Student: The target is lipid A deacylase from Ramlibacter, with this sequence: MKRRNELLRCVCLAAVVTGGLASPARAQGWQPSSFFVQGGVGEDRVQAAAVGVQWPWAWRANALGGELSVQTELFVALWRARAAAGGRENFQQLGLVPVLRYRFGDGRSPWFLEGGIGVSVTNKRFDTRDKTFSTNWNFSDNLAFGRSFGEQARHEVSLRLQHTSNGGLKKPNPGLNLVMLRYAAAF

The starting design is a 69-residue minibinder: MSRAERRVRRRIRIIRALRIFAKLFIIHWLGPDDASPEDRRLMPRLLRLVDEIADALIERVERRYRRRR

Structure prediction before any mutation:
Amino acid sequence: MKRRNELLRCVCLAAVVTGGLASPARAQGWQPSSFFVQGGVGEDRVQAAAVGVQWPWAWRANALGGELSVQTELFVALWRARAAAGGRENFQQLGLVPVLRYRFGDGRSPWFLEGGIGVSVTNKRFDTRDKTFSTNWNFSDNLAFGRSFGEQARHEVSLRLQHTSNGGLKKPNPGLNLVMLRYAAAF
Amino acid sequence: MSRAERRVRRRIRIIRALRIFAKLFIIHWLGPDDASPEDRRLMPRLLRLVDEIADALIERVERRYRRRR
Repeated sequence: MKRRNELLRCVCLAAVVTGGLASPARAQGWQPSSFFVQGGVGEDRVQAAAVGVQWPWAWRANALGGELSVQTELFVALWRARAAAGGRENFQQLGLVPVLRYRFGDGRSPWFLEGGIGVSVTNKRFDTRDKTFSTNWNFSDNLAFGRSFGEQARHEVSLRLQHTSNGGLKKPNPGLNLVMLRYAAAF
Repeated sequence: MSRAERRVRRRIRIIRALRIFAKLFIIHWLGPDDASPEDRRLMPRLLRLVDEIADALIERVERRYRRRR
């Protein structure tokens, strides 16, 4: 019951934030351009799934033989981990991540790399069988390699590494690494 | 300032920003409390490598600009 209520609260918060941002964004250009779904696994048998939306920045530059661009991601995630008292426990995460993209071939290649450093919060501190975090706020660091396909590169798949930690700003800071597979598509 | 000179300065600024970004990644990923002794030894080496690569890329951009003149 308690875990179900926490999930519902996080889903409602995500819906309110998404709805609020979408409503003023239509008037001021805040409408997201794409969405994603992803899932993966990490250290200590952690399982995770996330959904999110993305907003591209106008900034672009050619450098290092490719095209650089930036987008902001807003996501909600569910984590399932081994509980300290036995069994498994669920955590809800909300994240906001500016992501830099490098697309090979001066932007003409279907292949791209991504790196992002953002912030996240969880509904409670991640305190599991294997790790104790000191904060419910953490950086969300992301590295990805992916490929676009379909007309106008509308669809994407990527393999992603995600690191969650508070950067050592508060101890303990054990960090948690996930490997995730993402599908994204433009609206 | 010429268009070519603005382009060179922009590329150098981008390389410098990427250097900072890469170093933050390294610090965050290798700096957690449970990092192995090997990861702790690796961190300063990777940070130095990022600086060396960035310096080399900036030098290449500057050389390329001088050749076009």

Where do they meet?

Tutor: The binder's first helix lies across the target's strands. Its I14 touches target W59, its F21, L24 and F25 gather around target I117, and its H28 and W29 reach target D141 and H163. In the following loop, P32, D33 and D34 meet target P172 to G175, and D34 forms a salt bridge with target K131. All structures and outcomes here are computed predictions, unconfirmed by experiment.

Student: What happens with I to T at position 14 and F to S at position 25?

Tutor: I14 rests on target W59, and F25 covers target G115, G116, I117 and N142. Predicted binding is greatly reduced, and no reliable pose emerges. Small polar side chains probably cover these surfaces poorly, though either change could be responsible. The starting design remains the parent, the one that new changes build on.

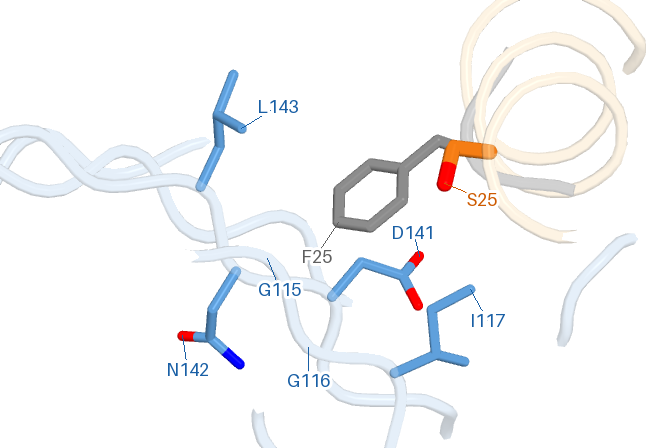
F to S at position 25, placed on the parent's pose near target G115, G116 and I117, with the old side chain gray, the new one orange and target residues blue. Each close-up shows one of several predicted models, with close polar atoms joined by dashes; only those that persist from model to model count as bonds in the text.

Student: And F to L at position 25 alone?

Tutor: This replaces the same ring over target G115 to I117 and N142. It is predicted to strengthen binding, and the design becomes the parent. L25 sits against target I117 and D141. Leucine may fit here more comfortably than a ring while still supplying a hydrophobic surface.

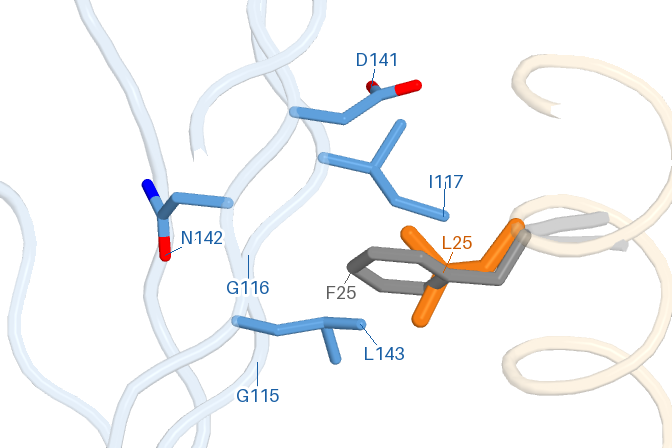
F to L at position 25, near target I117, D141 and N142.

Student: What about W to F at position 29?

Tutor: In the parent, W29 spans target D141, N142, L161, Q162 and H163. The design is predicted to bind far worse, and its placement is uncertain. This parent may depend on tryptophan's broad ring to stay seated.

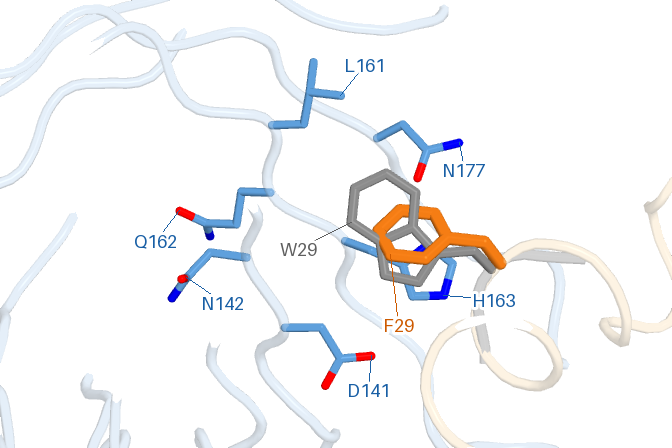
W to F at position 29, placed on the parent's pose near target L161, Q162 and H163.

Student: How about R to P at position 3 with R to Q at position 11?

Tutor: Neither arginine has a lasting contact with the target. Predicted binding is improved, so both changes carry forward. P3 stays clear, while Q11 grazes target N62. Binder I14 gains target A63, and binder F21 loses target L100. Glutamine may help the helix settle, or proline may suit its first turn; their effects cannot be separated.

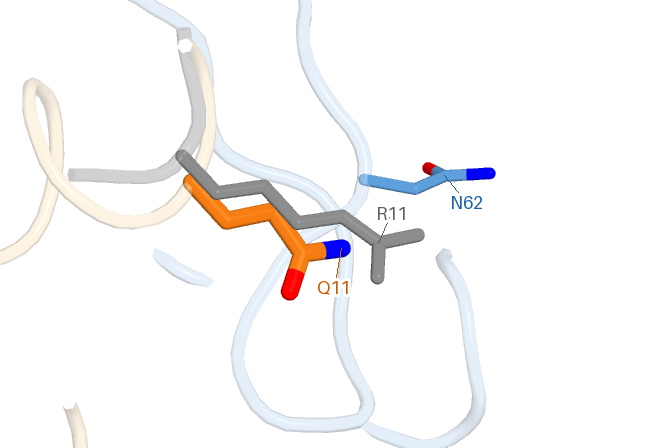
R to Q at position 11, beside target N62.

Student: What follows from L to D at position 18 and F to Y at position 21?

Tutor: L18 brushes target L64 and L100, while F21 lies over target G115, G116 and I117. The pair is predicted to weaken binding severely, leaving no dependable pose, and the parent stays. Burying a charge near leucines, or a hydroxyl against the glycine patch, could be costly.

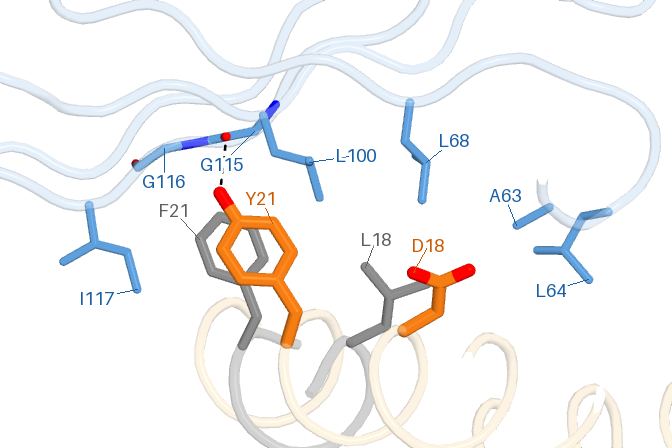
F to Y at position 21 and L to D at position 18, with target L64, L100 and G115 to I117.

Student: And R to E at position 7 with D to Q at position 39?

Tutor: Neither R7 in the first helix nor D39 in the second steadily touches the target. This design is predicted to bind better and becomes the parent. The new residues make no steady contact either, so contacts do not explain the gain. One possibility is that E7 eases repulsion within the arginine-rich helix.

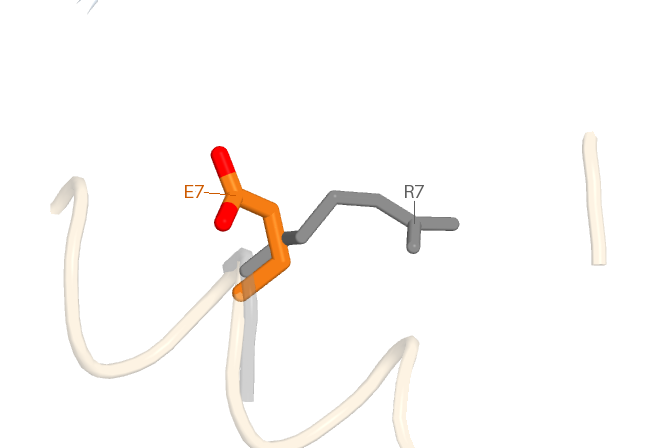
R to E at position 7, with no target residue near enough to draw.

Student: What do H to R at position 28 and P to G at position 32 do?

Tutor: H28 presses against target F139 and D141, hydrogen bonds to D141, and has a backbone hydrogen bond with target H163. P32 rests on target H163, P174 and G175. Predicted binding is reduced, and neither change is kept. R28 retains histidine's partners and forms a salt bridge with D141, but G32 only skims target N173 and P174. Losing proline's surface and stiffness may hurt, and arginine may also fit less well.

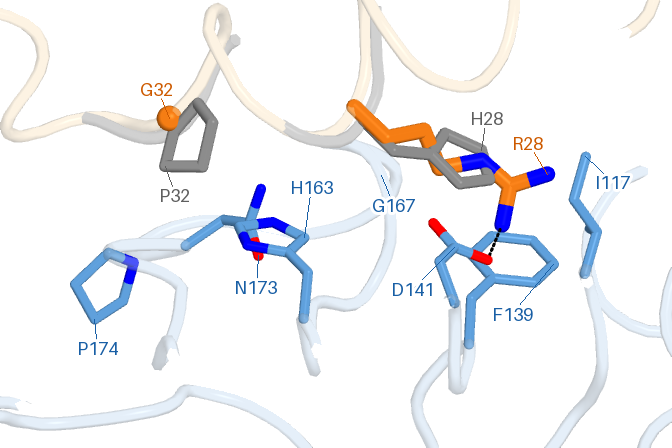
H to R at position 28 and P to G at position 32, near target F139, D141, H163 and P174.

Student: What about R to Q at position 68?

Tutor: R68 lies at the end of the second helix, without a stable target contact. Predicted binding is essentially unchanged, so the parent stands. Q68 also stays off the target, which probably explains the indifference.

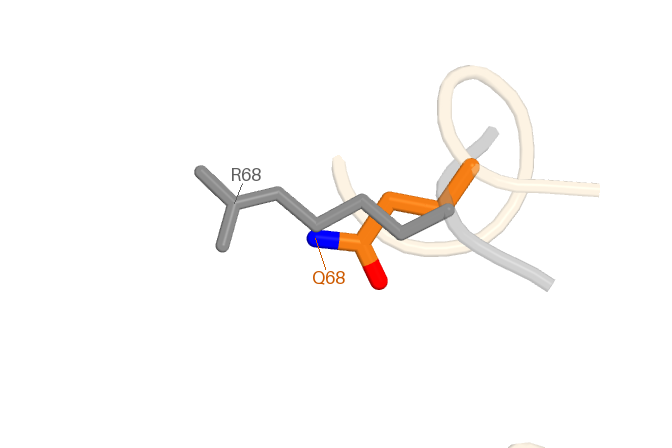
R to Q at position 68, with no target residue close enough to show.

Student: Suppose H to R at position 28 comes with W to F at position 29?

Tutor: H28 touches target F139 and D141, and W29 reaches from target D141 and N142 across to L161, Q162 and H163. The design is predicted to bind worse and is set aside. R28 again forms the salt bridge, and F29 keeps tryptophan's partners while adding target L143. However, binder L25 loses target D141, and binder D33 no longer rests on target P172. The binder may sit a little differently.

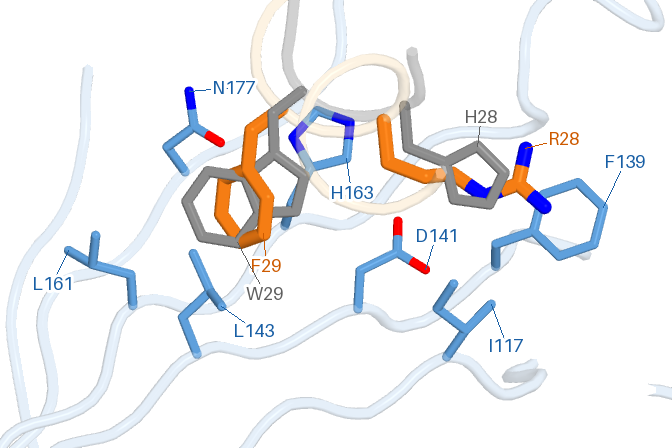
W to F at position 29 and H to R at position 28, near target F139, D141, L143 and H163.

Student: And W to F at position 29 with R to Q at position 69?

Tutor: W29 covers that same patch around target L161, while R69, at the binder's tip, has no regular partner. Predicted binding is about the same, and the parent is retained. F29 meets target D141, L143, L161 and H163, Q69 stays free, and binder L25 loses target D141. The smaller ring appears adequate in this setting.

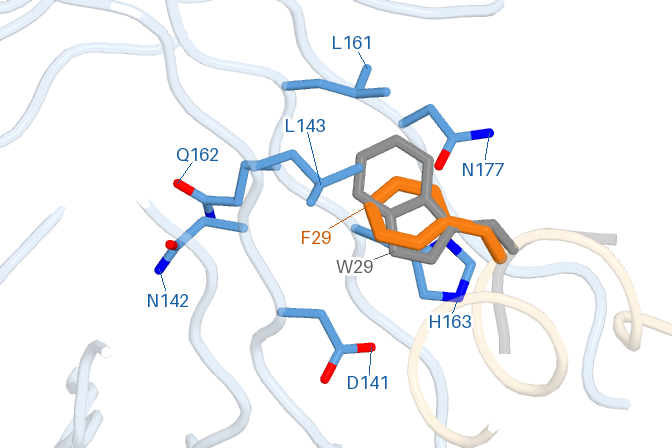
W to F at position 29, among target D141, L143, L161 and H163.

Student: What if R to K at position 10 accompanies W to F at position 29?

Tutor: R10 lightly touches target A61 and N62, and W29 has the contacts just described. Again predicted binding hardly moves, and the parent stays. K10 grazes A61, and F29 meets target D141, L143, L161 and H163. The contacts of binder L25 with target D141 and binder D33 with target P172 lapse.

Those losses also occur with R28 and F29 together, so arginine is the likelier cause of that decline. Phenylalanine's large cost in the earlier parent suggests that the changes adopted since make the binder more tolerant, though the contacts do not show how.

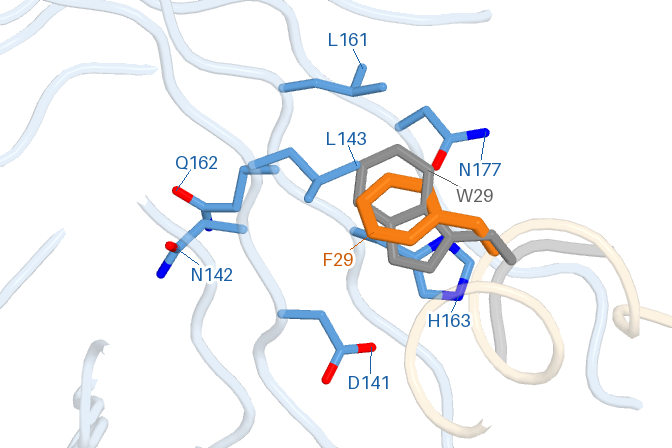
W to F at position 29, facing target D141, L143, L161 and H163.

Student: How about L to M at position 25 and D to P at position 33?

Tutor: L25 touches target I117 and D141. D33 lies against target P172 and N173, hydrogen bonding to the N173 backbone through both its backbone and its side chain. These changes are predicted to weaken binding and are dropped. M25 keeps leucine's partners and adds target L143, but P33 touches only target K171, and binder P32 loses target H163, P174 and G175. Proline lacks both a backbone NH and a polar side chain, so a disrupted loop seems the likelier cause.

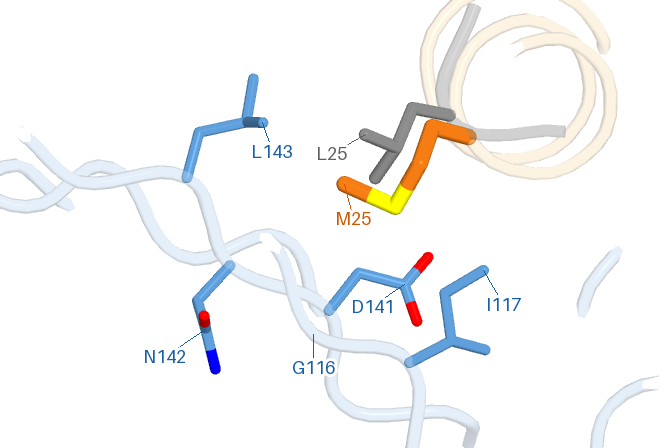
L to M at position 25, near target I117, D141 and L143.

Student: What comes of I to A at position 14 and L to M at position 57?

Tutor: I14 nestles against target W59 and A63, and L57, in the second helix, touches target L64. Predicted binding falls sharply, so the parent holds. M57 still reaches L64, but A14 has no persistent contact. Binder Q11 also loses two contacts it has in the parent: a hydrogen bond to the target N62 backbone and packing against A63. Isoleucine's bulk probably anchors this end of the helix, although its change is not isolated.

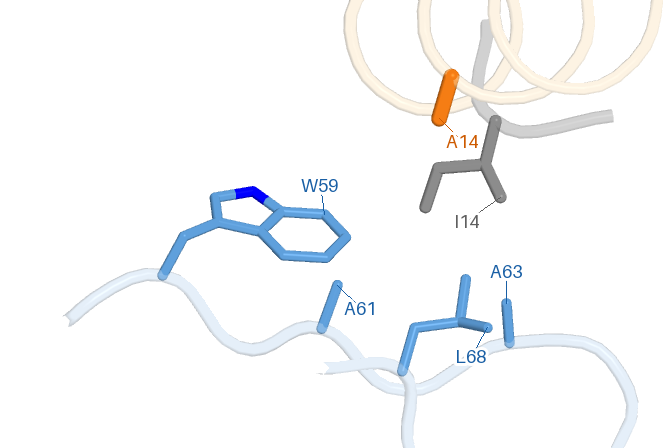
I to A at position 14, near target W59, A61 and A63.

Student: And L to A at position 25 with W to Y at position 29?

Tutor: L25 and W29 together cover the target strands from I117 through D141 to H163. The design is predicted to bind much worse and is discarded. With no trustworthy pose, I can only infer that shrinking both side chains leaves too little packing, or that tyrosine's hydroxyl is poorly accommodated.

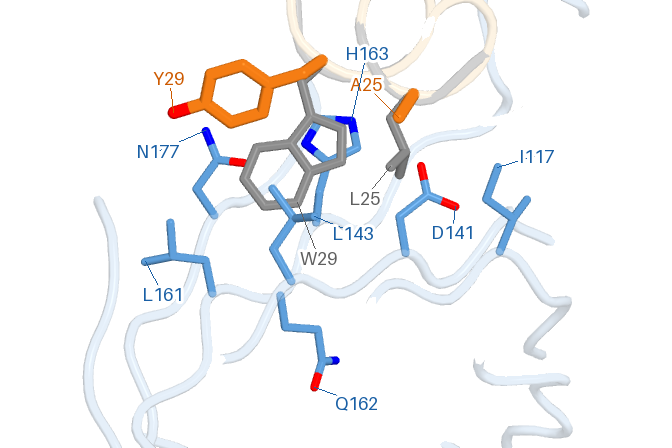
W to Y at position 29 and L to A at position 25, placed on the parent's pose near target I117, D141 and H163.

Student: What about R to F at position 10 and F to G at position 21?

Tutor: R10 skims target A61 and N62, and F21 covers target G115, G116 and I117. Predicted binding is reduced, leaving the parent in place. F10 settles against target W59 and A61, but G21 scarcely reaches I117, and binder P32 loses target H163. The target's glycines have no side chains, so they probably leave a hollow that F21 fills. The new ring at position 10 apparently does not compensate.

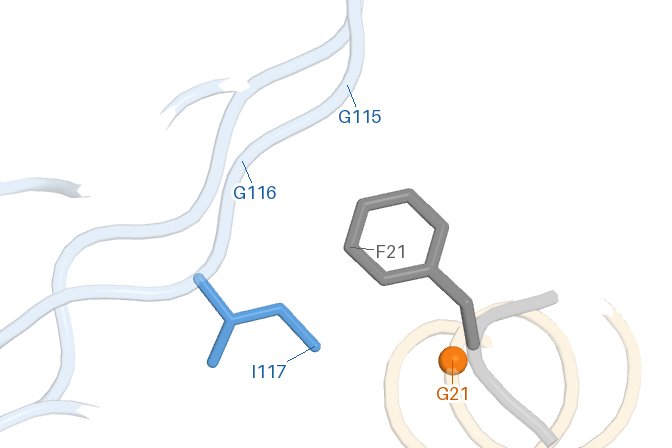
F to G at position 21, over target G115, G116 and I117.

Student: And L to Y at position 24 with L to R at position 25?

Tutor: Both leucines touch target I117, and L25 also meets target D141. The pair is predicted to weaken binding greatly and is not adopted. No clear pose results. Tyrosine may crowd I117, or arginine may bury its charge unfavorably despite the nearby aspartate.

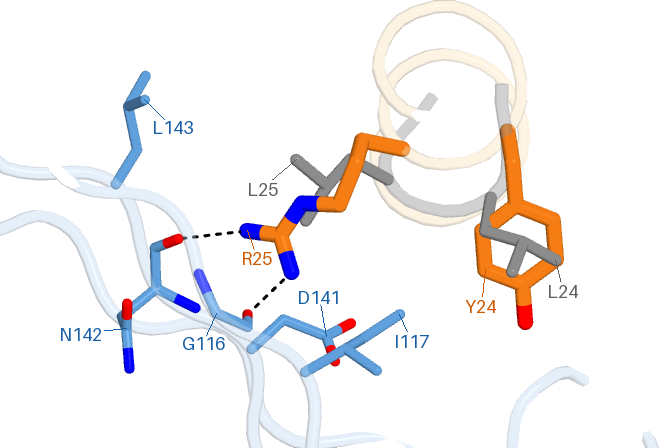
L to R at position 25 and L to Y at position 24, near target I117, D141 and L143.

Student: Which design is best overall?

Tutor: It is the one combining F to L at position 25, R to P at position 3, R to Q at position 11, R to E at position 7 and D to Q at position 39. It is predicted to bind far better than the start, with a confidently modelled interface. Its sequence is: MSPAEREVRRQIRIIRALRIFAKLLIIHWLGPDDASPEQRRLMPRLLRLVDEIADALIERVERRYRRRR

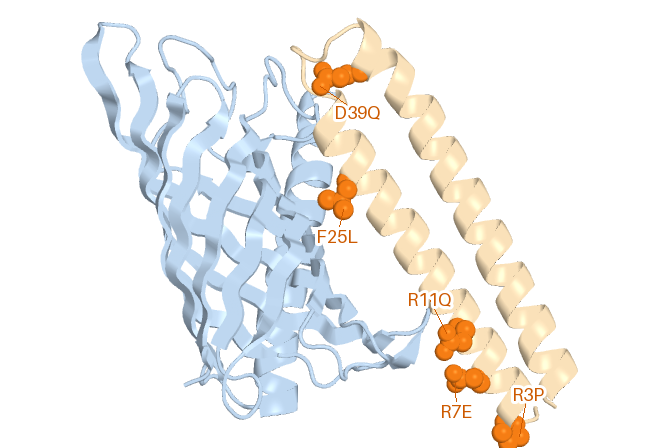
The whole final complex, with the target pale blue, the binder pale orange and side chains that differ from the start as orange spheres.

Student: So what does this target want from a binder?

Tutor: The predictions favor a hydrophobic helix face along the strands: a bulky I14 against target W59 and A63, phenylalanine at position 21 over the glycine patch, and leucines at positions 24 and 25 around target I117. They favor histidine at position 28 for hydrogen bonding to target D141, and an aromatic ring at position 29, where tryptophan is more dependable than phenylalanine. In the binder's loop, they favor keeping P32 and D33 against target P172 to G175. Binder Q11, D34 and L57 add contacts at the edges, and fewer arginines early in the first helix may help.

The predictions disfavor tiny or polar side chains on the hydrophobic face, arginine at position 28, glycine at position 32 and proline at position 33. Most of these changes come in pairs, so their individual costs remain inferences.